# Minibinder design against UPF0250 protein NOR51B_2089

The target is UPF0250 protein NOR51B_2089 from Gammaproteobacteria.

Target sequence: MSPQDPPKIEFPCPYPIKVVGRAGEALEVAIIEIFTRHADDFDQSLMQVRASRAGTFVSITIVIEATGSDQLSALHEDLMATGLVSMVI

Starting binder: SALLDDIIELLEDFRDDVEEIADFYAKRGNKGGAAFIRAVGKLFLRKADKALKDFKDKNPDQLEDDDIVNKLAAKIASINSSVTLSALKHQ

The two are predicted to dock like this:
Amino acid sequence: MSPQDPPKIEFPCPYPIKVVGRAGEALEVAIIEIFTRHADDFDQSLMQVRASRAGTFVSITIVIEATGSDQLSALHEDLMATGLVSMVI
Amino acid sequence: SALLDDIIELLEDFRDDVEEIADFYAKRGNKGGAAFIRAVGKLFLRKADKALKDFKDKNPDQLEDDDIVNKLAAKIASINSSVTLSALKHQ
């Protein structure tokens, strides 16, 4: 990497993904299905769930060993396609 | 409205979450990860804040209408997807 190139994510790396979506069982089921499909090290027992003050949304944090930007893009696309997700960090 | 207040809360929390995740990477020597998260987060928040302001300016009497506020939520989701997928493509 030359000194003038912008920094890039160095894969593989632990990648904390935060998924914000509509509260409900459907969101958690969809997240489990999507992450199981894309991340071999996904462990649903380690998901951290936090609700918004009014309870409309939940934030779910999942840490995976990310293997590349194609994997992260596929995760993001599948999460958004559920119609239940508002933001992915 | 409760829905609008929750959307504002999500954006405030996102700002804190960006710094928390960037610090996670920085502590592990992953300067590229820290820079990526900060750059994507800053661009998303700038566009989302503008969308929120534009929404309030264009809908001052409809801030309690959940159908109208849900359109703001959808716009923010679209911004998040566009900014993040574009940034990942350049990795």
């Amino acid at each position: 990497m030359s000194p003038q190139d912008p920094p890039k994510i160095e894969f593989p790396c632990p990648y904390p993904i935060k998924v914000v979506g509509r509260a409900g069982e459907a969101l958690e089921v969809a997240i489990i299905e999507i992450f199981t499909r894309h991340a071999d090290d996904f462990d649903q027992s380690l998901m951290q769930v936090r609700a918004s003050r009014a309870g409309t949304f939940v934030s779910i944090t999942i840490v995976i060993e990310a293997t590349g930007s194609d994997q992260l893009s596929a995760l993001h696309e599948d999460l958004m396609a559920t119609g239940l997700v508002s933001m992915v960090i | 409205s409760a829905l609008l207040d929750d959307i504002i809360e999500l954006l405030e929390d996102f700002r804190d979450d960006v710094e928390e995740i960037a610090d996670f990477y920085a502590k592990r020597g992953n300067k590229g990860g820290a820079a990526f998260i900060r750059a994507v987060g800053k661009l998303f928040l700038r566009k989302a804040d503008k969308a929120l302001k534009d929404f309030k300016d264009k809908n001052p009497d409809q801030l309690e209408d959940d159908d109208i506020v849900n359109k703001l939520a959808a716009k923010i989701a679209s911004i998040n997807s566009s900014v993040t997928l574009s940034a990942l493509k350049h990795q």

All structures and outcomes here are computed predictions, untested by experiment.

## The periphery of the binder's helices

The first variant is L85S, in helix 3, where leucine rests against target S73, H76 and E77. The predicted call: binding is flat. Serine only grazes target H76, which suggests the leucine's packing is dispensable. The starting binder remains the parent sequence.

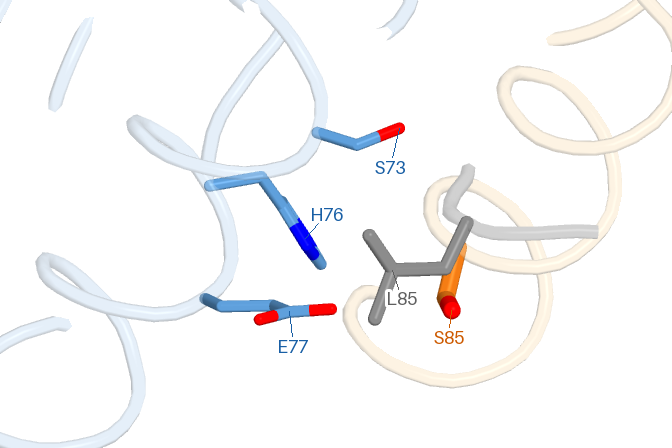
L85S beside target S73, H76 and E77, with the old side chain gray, the new one orange and target residues blue. These views use one predicted model apiece and draw its polar contacts as dashes; the discussion ignores those that don't recur across predictions.

G32Y replaces a helix 2 glycine that skims target P7, K8 and I9. Predicted affinity stands above that of the parent sequence, and the edit is carried forward. Tyrosine itself only brushes target P7 and I9, so its contacts do not explain the gain. Elsewhere, binder F24 reaches target V63 and binder I37 reaches target I89.

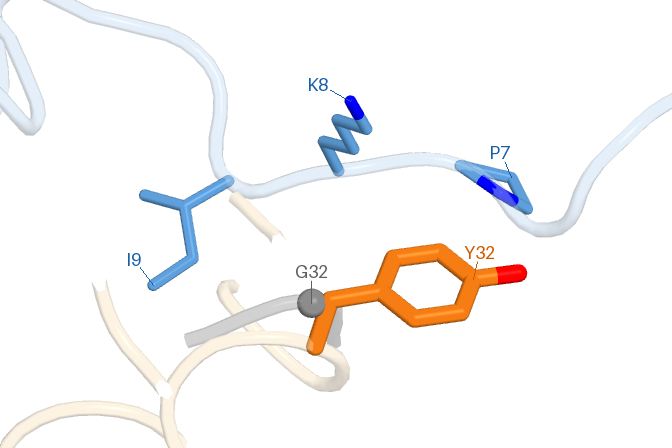
G32Y with target P7, K8 and I9.

L3Y changes a helix 1 leucine that lies on target F57. It is flagged as probably looser than the parent sequence and is dropped. Tyrosine makes only glancing contact with target R22 and F57, and binder N70 loses its hydrogen bond to that arginine. The ring may fail to settle in this background.

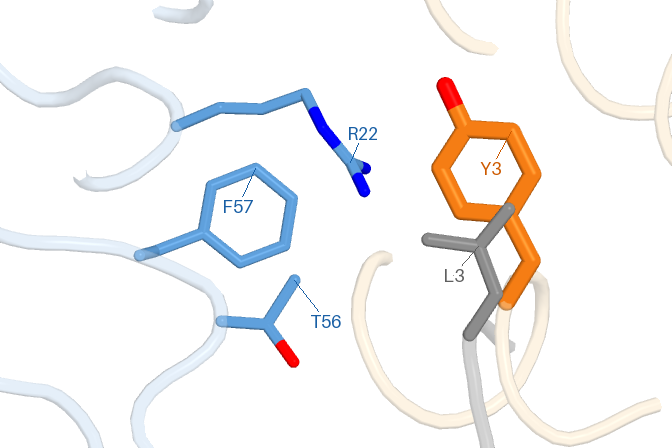
L3Y with target R22, T56 and F57.

H90Q alters the end of helix 3, where histidine hardly meets target K8. The computed call is unchanged binding, so H90 stays. Glutamine is just as marginal, suggesting that neither side chain contributes much.

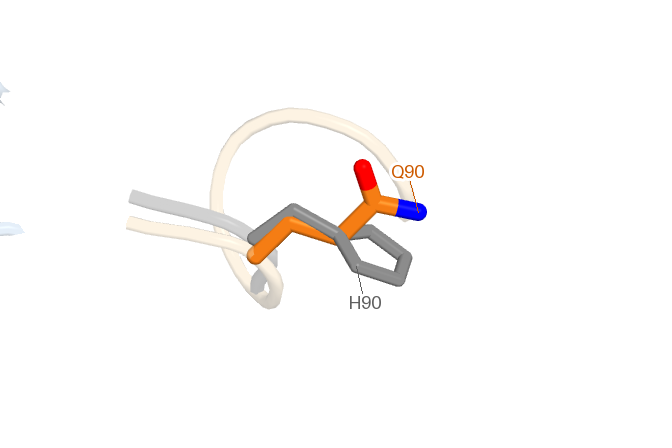
H90Q, with no target residue near enough to draw.

## The face against the target's strands

A73L enlarges a helix 3 alanine with no stable target contact. Modelled affinity rises above that of the parent sequence, and the edit is kept. Leucine bridges target F57 and S86, while binder I76 gains contact with target M87. The longer nonpolar side chain probably fills a gap that alanine leaves open.

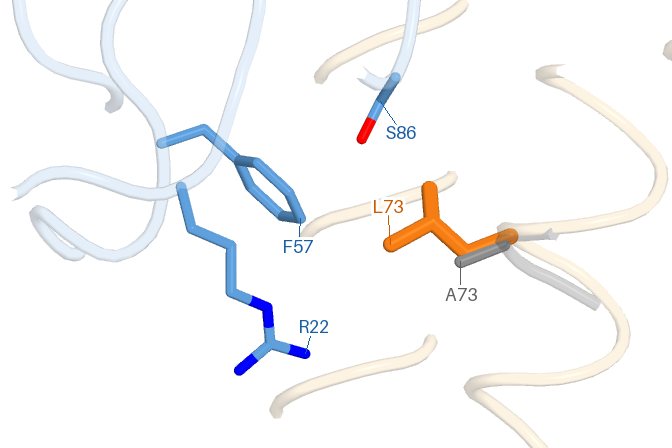
A73L with target R22, F57 and S86.

D17W replaces a helix 1 aspartate that touches target K18 and I89 and forms salt bridges with target K18 and R50. The prediction flags it as probably weaker than the parent sequence, and it is discarded. Tryptophan spreads across target P16, I17, K18, T61 and I89, but the salt bridges go, and binder F14, I21 and F24 lose some packing. Its bulk may unseat these neighbors.

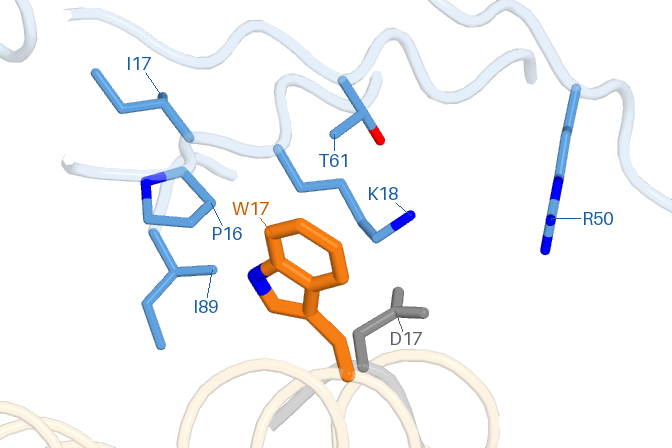
D17W with target P16, I17, K18, R50, T61 and I89.

L10A trims a helix 1 leucine seated on target V20 and F57. Binding is predicted to hold level, and leucine stays. Alanine retains only F57, but binder I7 now meets target F57 and binder L11 meets target M87, which may compensate.

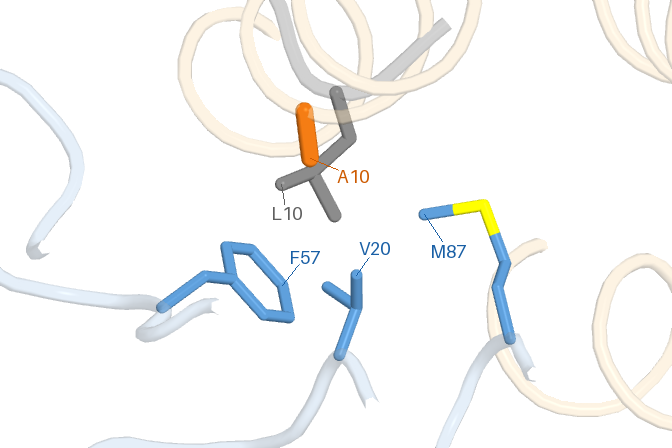
L10A with target V20, F57 and M87.

D17N removes the charge that pairs with target K18 and R50. Expected affinity matches that of the parent sequence, which keeps D17. Asparagine still touches target K18 and I89, and binder E20 takes over the bridge to R50. Charge at position 17 therefore seems optional, pointing to size as tryptophan's likelier problem.

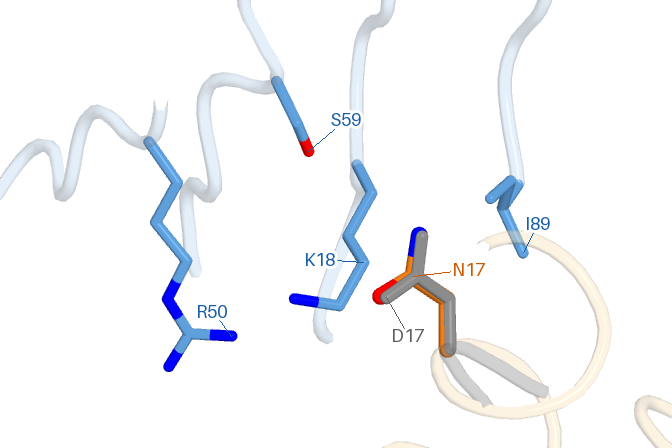
D17N with target K18, R50, S59 and I89.

## The proline-rich edge and the hydrophobic center

The next variant is F24L+Y32S+N80L+T84F. In the parent sequence, F24 covers target P14, P16 and V63, and Y32 lies against target P7 and K8. Binder N80 touches target M87 and hydrogen-bonds to the backbone of target V88, while T84 meets target H76. The variant is flagged as probably far looser and is rejected.

Binder L24 has no lasting contact, and L80 keeps target M87 but cannot make the hydrogen bond. Binder S32 bonds to the backbone of target K8, and F84 reaches target Y15, H76 and I89. Losing the ring over the prolines and the backbone bond at V88 could both be costly, but no edit can be singled out.

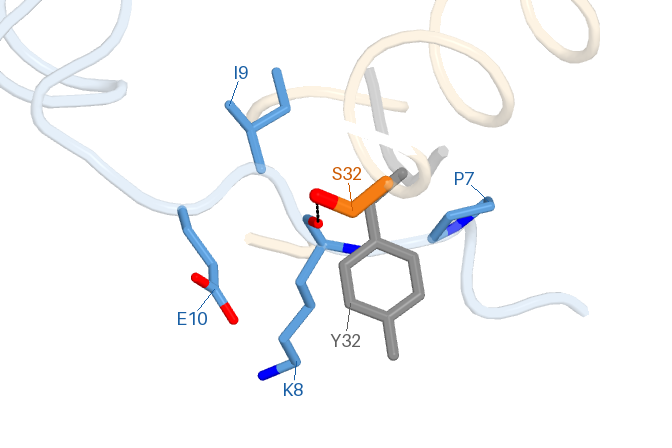
Y32S, one of the combined edits, with target P7, K8, I9 and E10.

Y25I replaces a helix 1 tyrosine that sits on target Y15 and P16. The model calls binding flat, and the edit is not retained. Isoleucine keeps P16 and trades Y15 for target C13, so a branched hydrophobe appears to serve about as well as a ring.

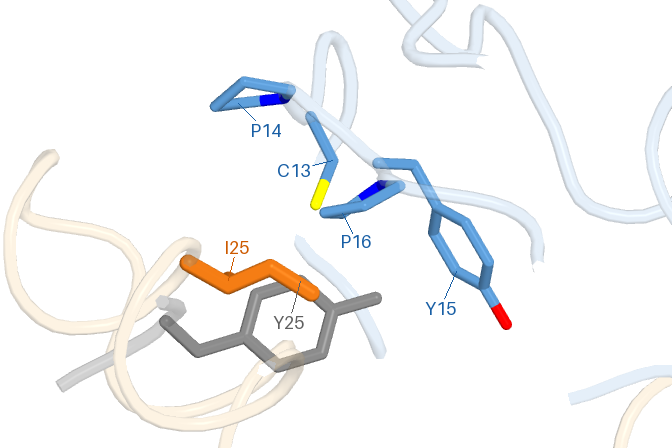
Y25I with target C13, P14, Y15 and P16.

L10Y puts a ring where leucine meets target V20 and F57. Predicted affinity falls below that of the parent sequence, so L10 stays. Tyrosine extends to target S86 and M87 as well, but binder I76 loses its contact with M87. Since alanine is tolerated, crowding or a poorly placed hydroxyl is a plausible cause.

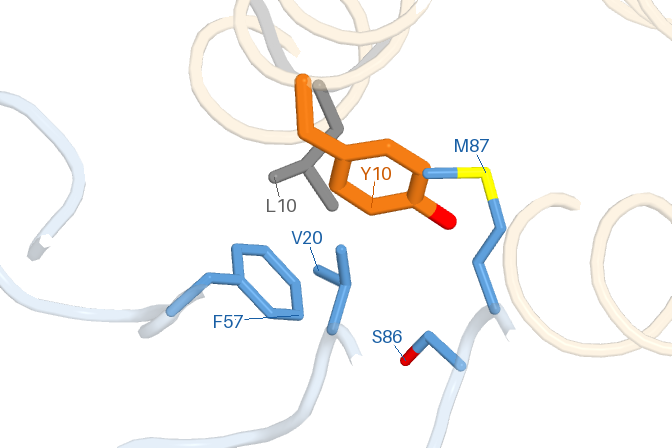
L10Y with target V20, F57, S86 and M87.

L3Y+L10I+Y25F+Y32G edits the binder residues that touch, respectively, target F57, V20 and F57, Y15 and P16, and P7 and K8. Computation flags the combination as probably tighter, and it becomes the parent sequence.

Binder Y3 now hydrogen-bonds to target R22 and lies against R22, T56 and F57. Binder I10 adds target M87 to leucine's contacts, F25 preserves tyrosine's, and G32 only skims the target. Binder I7 and L11 also join the interface. The credit cannot be divided, but the set includes L3Y, unfavorable alone, and reverses the favorable G32Y, so both effects may depend on background.

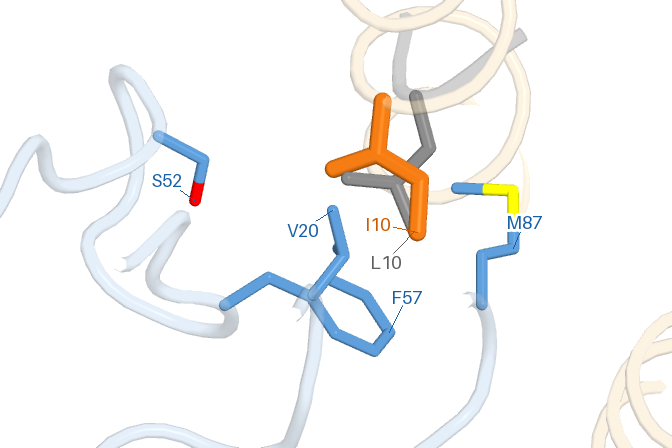
L10I, one of the combined edits, with target V20, S52, F57 and M87.

## The rim and the flanking contacts

F36I changes a helix 2 phenylalanine resting on target I9. The predicted call is no change in binding, and F36 remains. Isoleucine touches target P7 as well as I9, so nonpolar contact seems sufficient without a ring.

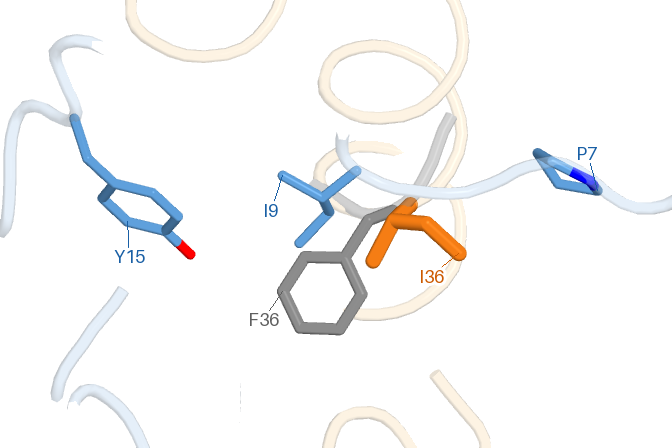
F36I with target P7, I9 and Y15.

D17E lengthens the acid paired with target K18 and R50. Computed affinity is level with that of the parent sequence, which is kept. Glutamate preserves both bridges and adds a hydrogen bond to target S59. Binder L11 and F14 lose some packing, perhaps offsetting that bond.

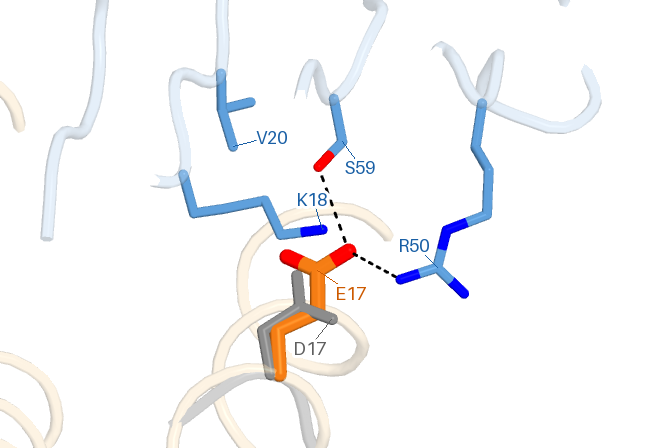
D17E with target K18, V20, R50 and S59.

D6A+N30P+L73G+L88G spans much of the binder. Binder D6 hydrogen-bonds to target T56 and touches F57, and the loop residue N30 bonds to the backbone of target E10. Binder L73 bridges target F57 and S86, and L88 lies on target S69, L72 and S73. The variant is predicted to be much looser than the parent sequence and is set aside.

The binder shifts on the target. Its A6 retains only F57, while P30, G73 and G88 make no stable contact. Losing leucine at 73 plausibly contributes, given the A73L result, and glycines may also weaken helix 3, but the individual effects are unresolved.

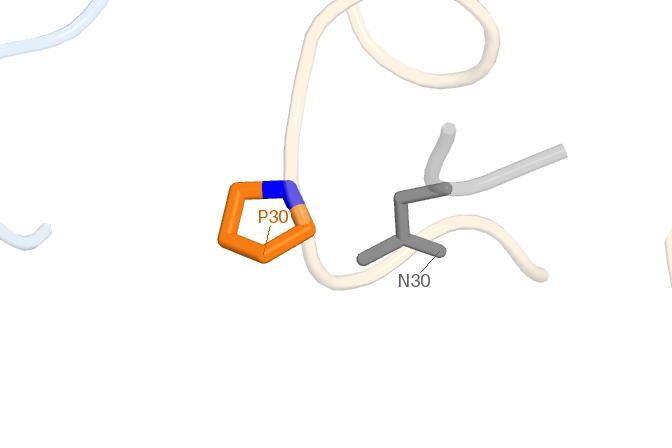
N30P, with the old binder laid onto the new pose and no target residue near enough to draw.

R28L replaces a helix 1 arginine that just brushes target P14. Binding is called flat in the prediction, and R28 stays. Leucine settles onto P14, but binder L11 and F14 give up contacts, possibly cancelling any benefit.

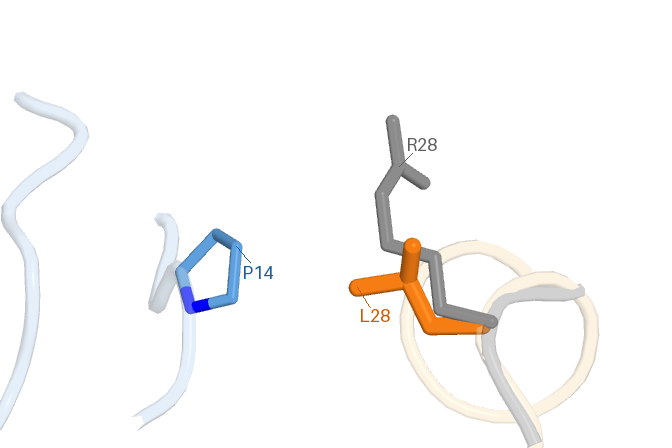
R28L with target P14.

## What the target wants from a binder

The best design carries L3Y+L10I+Y25F+A73L relative to the start. It has a confidently modelled interface and is predicted to bind far better than the starting binder.

Final binder: SAYLDDIIEILEDFRDDVEEIADFFAKRGNKGGAAFIRAVGKLFLRKADKALKDFKDKNPDQLEDDDIVNKLLAKIASINSSVTLSALKHQ

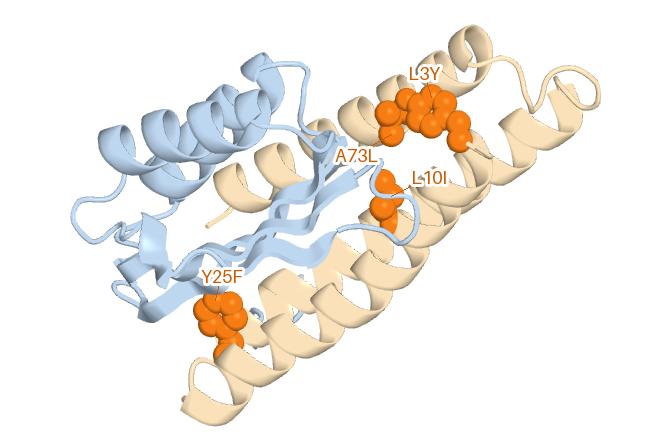
The final complex, with the target pale blue, the binder pale orange and side chains that differ from the start as orange spheres.

The predictions favor close-fitting nonpolar coverage of target V20, F57, M87 and I89, supplied by binder I7, I10, L11, F14, I37, F44, L73 and I76. Leucine at binder position 73 has the clearest support, while position 10 suits a small or medium aliphatic residue. Along target P14, Y15 and P16, the favored design uses binder F24 and F25, though isoleucine is tolerated at 25. Binder Y3 can pair with target R22, but it appears favorable only alongside other edits.

Binder position 17, facing target K18 and R50, accepts aspartate, glutamate or asparagine. The hydrogen bonds from binder D6, N30 and N80 and the packing of F24 and L88 are prudent to preserve, although these residues were changed only in groups. Binder positions 28, 36, 85 and 90 tolerate the substitutions tried.

The predictions disfavor tyrosine at binder position 10, tryptophan at 17, and stripping several contacts at once. Touching more of the target does not by itself improve predicted binding, especially when neighboring residues lose their packing.